The target was the ribonuclease VapC from Leucobacter, possibly a single domain of the protein. Its site was a mostly helical surface with a nonpolar stretch bordered by basic side chains, and the binder was an 80-residue minibinder.

Target sequence: MTASLLSCDTSVLVPALLPGHMQHRVCRTAIRKVSVIPGHVLLESYRVLTTLPGRDRVTPFQAAAALDALPWDVVSPRDADPRALIRELARDGRPGGPVYDAHIAASCHAVGTTLLTRDRRAVPHYELVGLSYRLVSDD

Starting binder sequence: DLDDIEEKIDELVQILSKIYDRLMQIKLSLRRRNDDEDDEGVKEVDDAMEAVEALMVLVLRFALFYLDDDEDFDEEDLLQ

In the starting complex, the binder's second helix lay along target Phe61, Ala65, Ala66 and Ala69 and reached Leu17 and Trp72. Its first helix met target Phe61 and Gln62, and an acidic loop paired with target Arg25, Arg28 and Arg32. All mutations were made in the binder, each mutant being built on and compared with the running best. Every structure and every effect on binding described here came from computation, not from experiment.

The Y20R/R61M/Y66F mutant came out far behind the starting design in the prediction. Binder Tyr20 had rested on target Phe61, and binder Arg61 had hydrogen-bonded to the backbone of target Asp68 and Ala69, which a methionine side chain cannot do. Binder Tyr66 had only grazed the target. The mutant could not be placed reliably, so the cause remained uncertain.

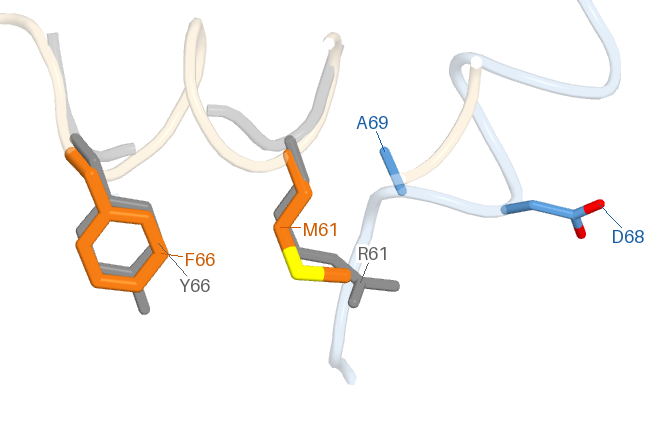
R61M and Y66F are shown with target Asp68 and Ala69, with old side chains in gray, new ones in orange and target residues in blue. Dashes in these pictures mark polar contacts in a single prediction; only those that persist from model to model count as bonds in the text.

E53R/L64M/L67M was expected to reduce affinity. Binder Arg53 stayed against target Phe61 and added a salt bridge to target Asp68. Binder Met64 reached target Ala66, Ala69 and Leu70 as well as Leu17, while the backbone hydrogen bond to target Arg32 passed from binder position 64 to Met67. These apparently favorable contacts did not explain the decline.

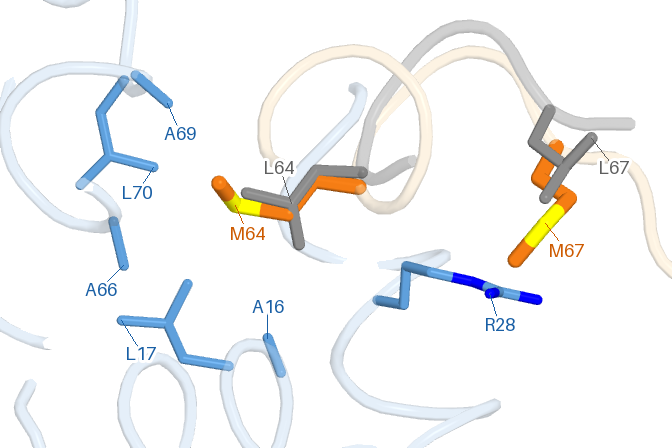
L64M and L67M are shown with target Leu17, Arg28, Ala66, Ala69 and Leu70.

For Y20L/R61Y/D69E/E71D, the predicted effect was strongly negative, and no dependable pose emerged. The mutant again lacked the binder's aromatic ring against target Phe61 and its arginine against the target backbone, either of which may have mattered. Binder Asp69, which had paired with target Arg25 and Arg28, kept its charge as glutamate, and binder Glu71 had made no lasting contact.

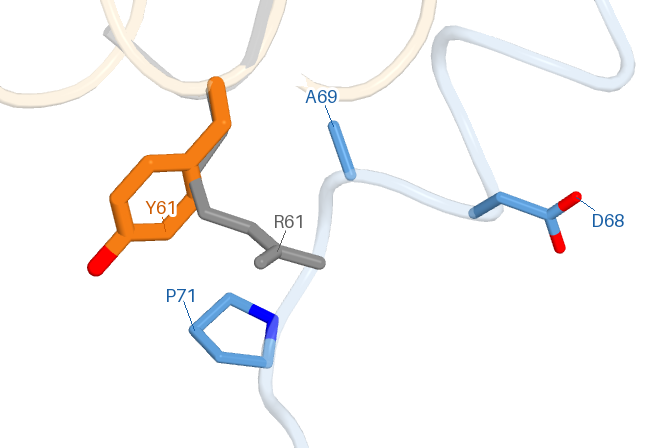
R61Y is shown with target Asp68, Ala69 and Pro71.

Q14Y/A63Q/L64V/D72Y was predicted to impair binding severely. Of the binder residues replaced, only Leu64 had been firmly engaged, resting on target Leu17 with its backbone bonded to target Arg32. The shorter valine may have filled that space poorly, but without a trustworthy pose, crowding by the larger replacements could not be excluded.

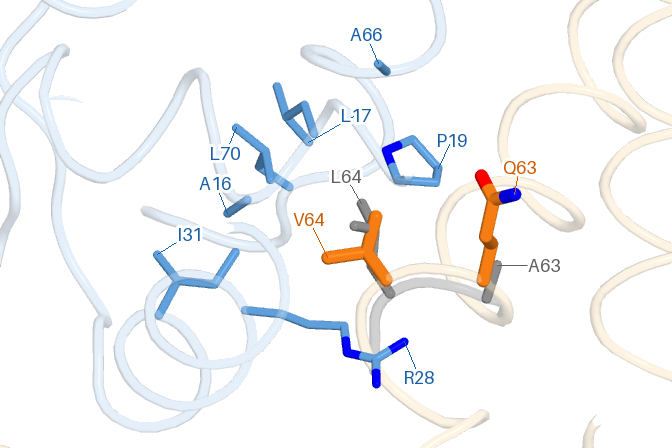
L64V and A63Q are shown with target Leu17, Arg28, Ile31, Ala66 and Leu70.

V57P/L60Y/D69N left predicted binding essentially unchanged and was not retained. Binder Tyr60 covered target Ala65 and Ala66 as leucine had, whereas Pro57 lost contact with target Ala69. Binder Asn69 gave up the salt bridges to target Arg25 and Arg28, and hydrogen bonds to target Gln62 and Asp68 disappeared. A new salt bridge from binder Asp3 to target Arg25, with added packing on target Phe61 and Gln62, may have compensated.

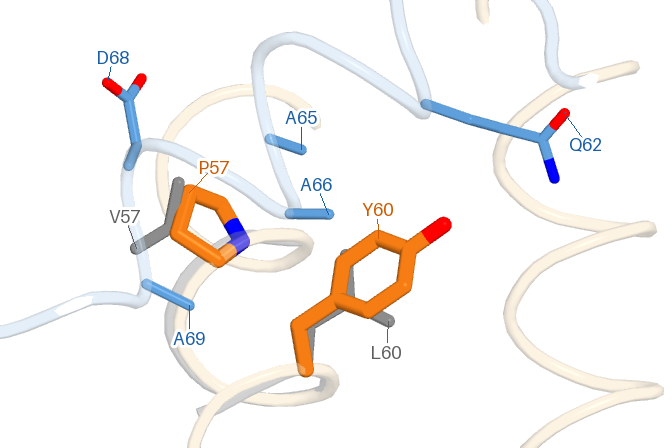
L60Y and V57P are shown with target Gln62, Ala65, Ala66, Asp68 and Ala69.

A large loss of affinity was expected for V13R/S17N/D46S/V57I. Binder Ser17 had hydrogen-bonded to target Gln62, with Val13 at the edge of the same residue, and binder Val57 had lain on target Ala65, Asp68 and Ala69. A long, charged arginine at position 13 may have disturbed the approach to Gln62, although the mutant's uncertain placement left this untested.

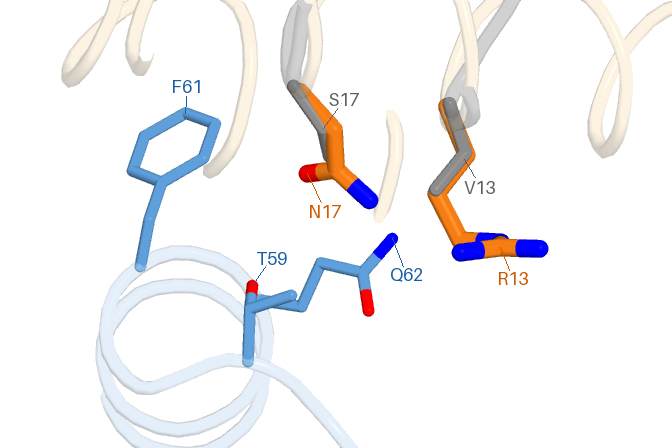
S17N and V13R are shown with target Thr59, Phe61 and Gln62, the mutant being overlaid on the earlier pose.

E71A came out ahead in the prediction and became the running best. Neither residue at this binder loop position touched the target steadily, but nearby binder Phe73 now rested on target Thr29. Because the mutation was made alone, the gain belonged to it. The mechanism was presumably indirect, perhaps through reduced repulsion within a very acidic loop.

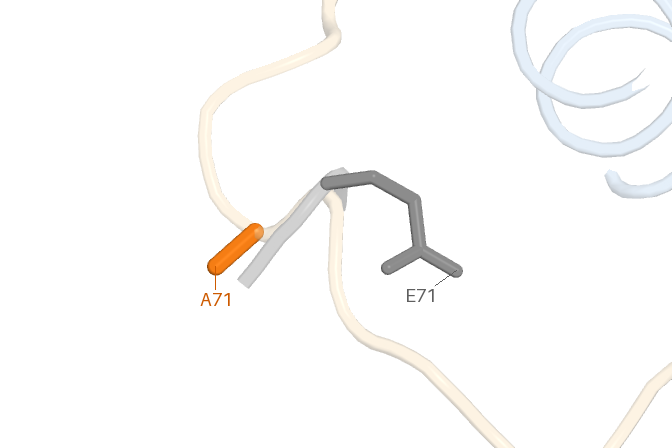
E71A is shown with the old binder overlaid on the new pose and no target residue near enough to draw.

L64F/L67F/E75P was predicted to impair binding. Binder Phe64 contacted target Leu17, Ala66 and Ala69, but the backbone hydrogen bonds from binder positions 64 and 67 to target Arg32 were both lost. Binder Pro75 gave up only marginal contacts with target Lys33 and Arg134. The bulky rings may have shifted the end of the second helix and the loop after it.

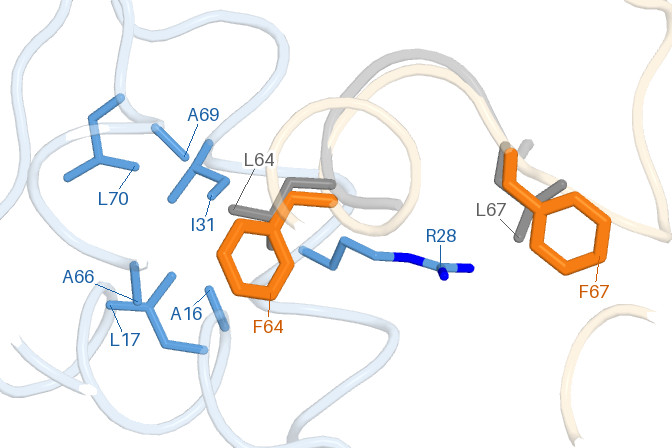
L64F and L67F are shown with target Leu17, Arg28, Ile31, Ala66 and Ala69.

The predicted effect of S17Q/G41D/V57I was positive, and all three mutations were carried forward. Binder Gln17 kept the hydrogen bond to target Gln62 and, being longer than serine, also bonded to and lay against target Thr59. Binder Ile57 kept valine's partners, and Asp41 was outside the interface. Binder Val13 and Val52 settled on target Gln62 and Phe61, respectively, while binder Phe73 left target Thr29. The reach of glutamine was a plausible, though not isolated, source of the gain.

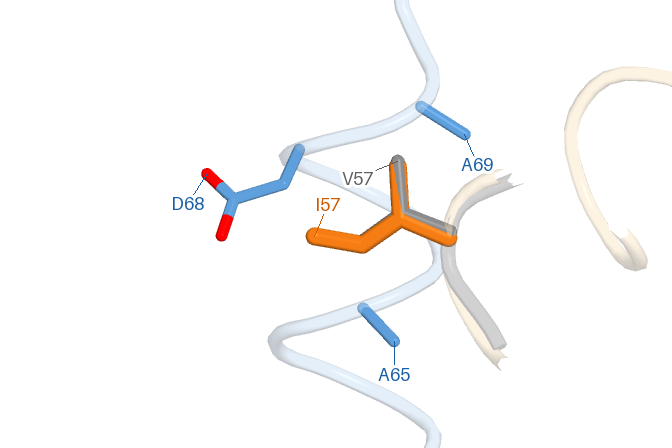
V57I is shown with target Ala65, Asp68 and Ala69.

E6D/I57Q/L60V/L64I fell far behind in the prediction. Shortening binder Glu6 broke the salt bridge it had by then formed with target Arg25. The polar binder Gln57 lost target Ala65 and Ala69, and Val60 exchanged target Ala65 for Ala69. Binder Ile64 kept leucine's contacts, but binder Phe65 slipped off target Ile31. Thinner nonpolar coverage and the missing charge pair probably acted together.

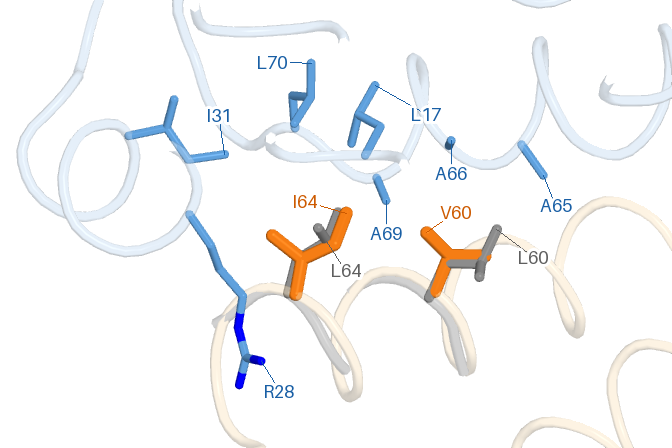
L64I and L60V are shown with target Leu17, Ile31, Ala65, Ala66 and Ala69.

S29R/R33A/E53S/L60Y was expected to enhance affinity and became the running best. Binder Tyr60 extended from target Ala65 and Ala66 to Gln62, and binder Leu2 came to rest on target Arg25. Binder Ser53 only brushed target Phe61, while binder positions 29 and 33 made no steady contact. A broad ring should suit a surface of small alanines, and dropping Glu53 may have eased repulsion from target Asp68. However, L60Y had also appeared in a neutral mutant and could not be credited alone.

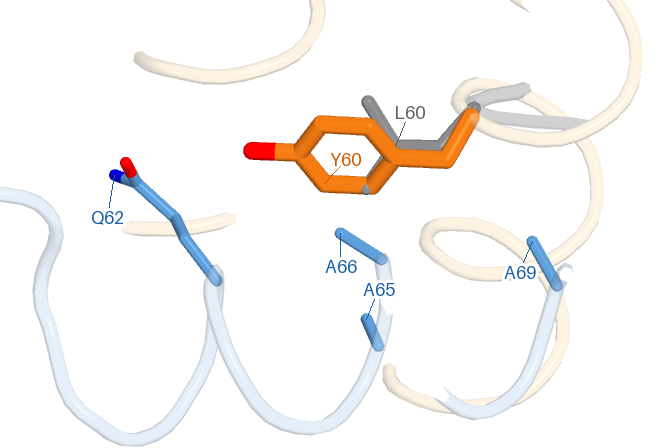
L60Y is shown with target Gln62, Ala65, Ala66 and Ala69.

E6L/Y60D/R61F was predicted to impair binding sharply and yielded no credible pose. It removed binder Glu6, now paired with target Arg25 and Arg28, and binder Arg61, the hydrogen-bond donor to the backbone of target Ala69. It also replaced the ring over target Ala65 and Ala66 with a carboxylate, which is costly to bury. Any of these changes could have contributed.

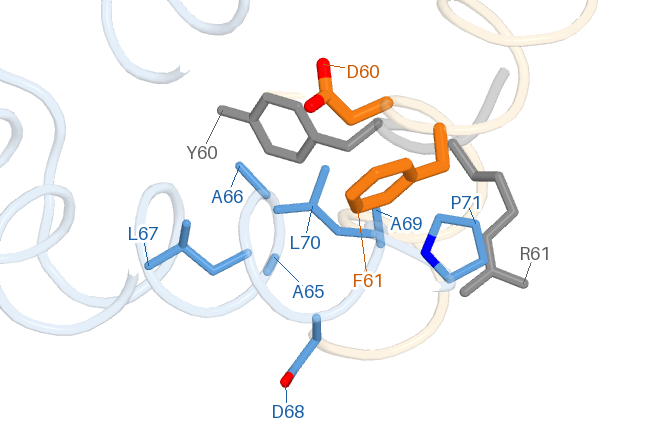
Y60D and R61F are shown with target Ala65, Ala66, Asp68 and Ala69, the mutant being overlaid on the earlier pose.

With L16F/L64H/F65L/F73L, expected affinity dropped steeply. Binder Phe65 had fitted among target Ile31, Arg32, Leu70, Pro71 and Trp72, a space that leucine would fill less fully. Histidine at binder position 64 brought polarity to the contact with target Leu17. Binder Leu16 and Phe73 had contributed little directly, making the two central changes likelier causes, although no reliable pose was available to confirm this.

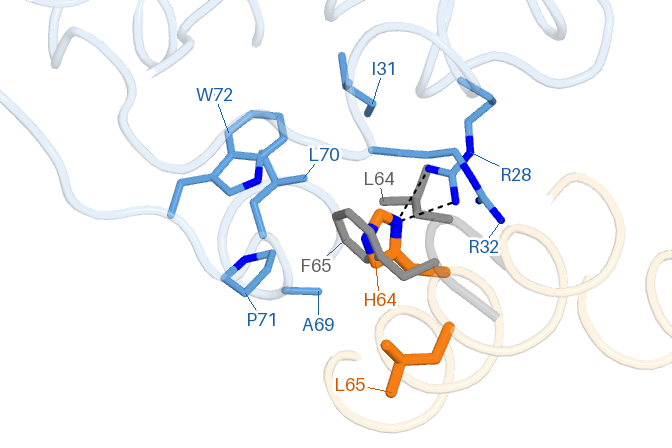
L64H and F65L are shown with target Ile31, Arg32, Leu70, Pro71 and Trp72.

Q25R had no appreciable predicted effect and was not kept. This position in the binder's first helix made no lasting target contact as either glutamine or arginine, consistent with the added charge having no partner there.

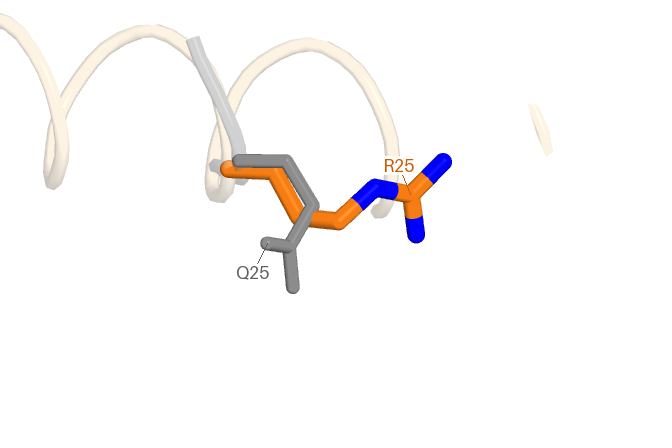
Q25R is shown with no target residue close enough to draw.

L79G came out level with the running best in the prediction and was likewise not kept. Binder Leu79, in the short third helix, had leaned on target Arg134, and glycine abolished that contact. This peripheral packing therefore appeared dispensable.

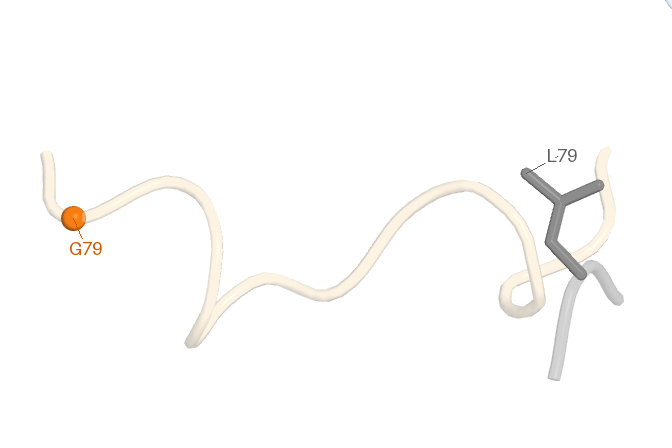
L79G is shown with the old binder overlaid on the new pose and no target residue within drawing range.

Predicted binding was about the same for L28R/D70V/D72E, so the running best stood. None of these binder positions engaged the target steadily before or after mutation. The backbone hydrogen bond from binder Leu64 to target Arg32 disappeared, which suggested that this bond was not essential by itself.

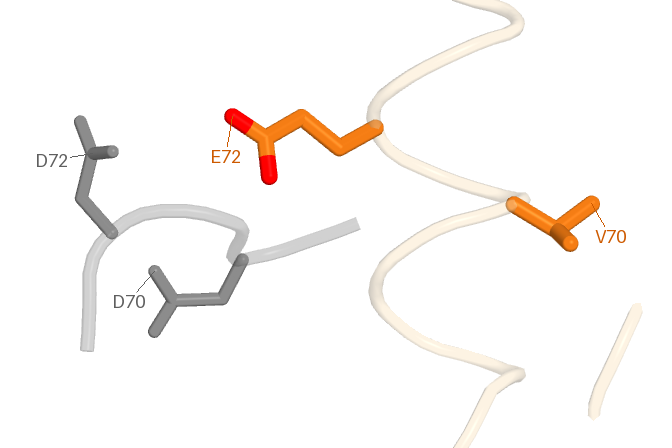
D70V and D72E are shown with the old binder overlaid on the new pose and no target residue near enough to draw.

Q17K/S53W/E75D was expected to reduce affinity greatly. Binder Lys17 still lay against target Thr59 but no longer hydrogen-bonded to it or to Gln62. Binder Trp53 contacted target Phe61 and Ala64, while neighboring binder Val52 lost its hold on Phe61. Binder Asp75 shed only a faint contact with target Lys33. The missing hydrogen bonds and crowding by tryptophan were both plausible causes.

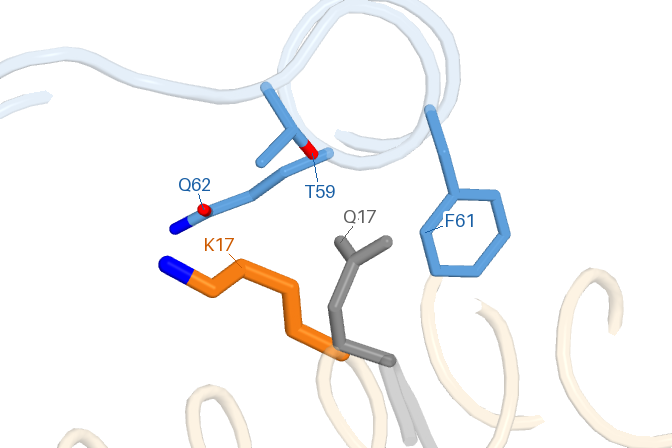
Q17K is shown with target Thr59, Phe61 and Gln62.

The prediction put R61E/F65T/F73V far behind. Binder Thr65 retained none of phenylalanine's contacts, vacating the patch around target Trp72. Binder Glu61 still touched target Ala69 but could not donate a hydrogen bond to its backbone. Binder Leu64 moved from target Leu17 and Arg32 to Ala69, and binder Leu2 left target Arg25, while binder position 73 remained unengaged. A new salt bridge from binder Glu75 to target Lys33 evidently did not offset these losses.

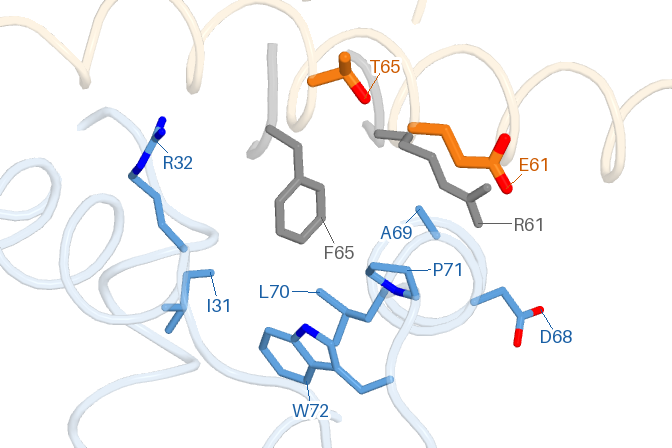
F65T and R61E are shown with target Ile31, Arg32, Ala69, Leu70, Pro71 and Trp72.

L16V/L64A/D68N/D70E had a strongly negative predicted effect. Alanine at binder position 64 was probably too short to reach target Leu17, and neutralizing binder Asp68 removed the charge that had paired with target Arg28 and Arg32. The other two mutations were conservative and lay at or beyond the edge of the interface. The mutant's placement was too uncertain to separate these effects.

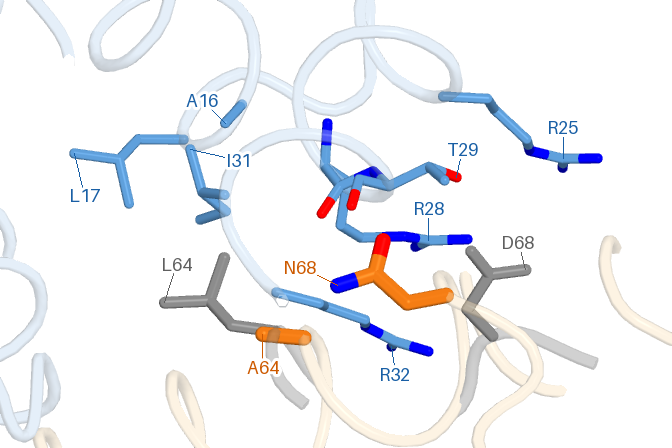
L64A and D68N are shown with target Leu17, Arg28, Ile31 and Arg32, the mutant being overlaid on the earlier pose.

The best design overall was S17Q/S29R/R33A/G41D/E53S/V57I/L60Y/E71A. It came out far ahead of the starting binder in the prediction, and its interface was modelled with confidence.

Final binder sequence: DLDDIEEKIDELVQILQKIYDRLMQIKLRLRRANDDEDDEDVKEVDDAMEAVSALMILVYRFALFYLDDDADFDEEDLLQ

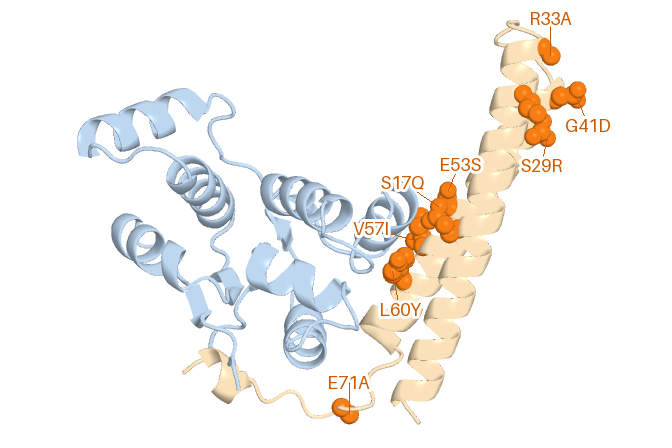
The whole final complex is shown with the target in pale blue, the binder in pale orange and side chains that differ from the start as orange spheres.

Taken together, the predictions favored a nonpolar face on the binder's second helix. This comprised Phe65 against target Ile31, Leu70, Pro71 and Trp72, Leu64 against target Leu17, and Met56, Ile57 and Tyr60 over the target's alanines. Binder Tyr20 and Val52 joined Met56 around target Phe61. The favored polar partners were binder Gln17, able to hydrogen-bond to target Thr59 and Gln62, and binder Arg61, donating to the backbone of target Ala69. Acidic side chains at binder positions 3, 6 and 68 complemented target Arg25, Arg28 and Arg32.

Every mutant that replaced binder Tyr20, Arg61, Leu64 or Phe65 came out behind, although each carried other mutations too. The predictions also disfavored mutants with glutamine at binder position 57, aspartate at 60, lysine at 17, a shorter or uncharged residue at 6, or asparagine at 68. Binder positions 25, 28, 70, 72 and 79 tolerated the neutral mutants' changes, and alanine was preferred to glutamate at 71. Extra contacts alone did not ensure better predicted binding, which favored keeping the nonpolar core intact and extending polar contacts around it.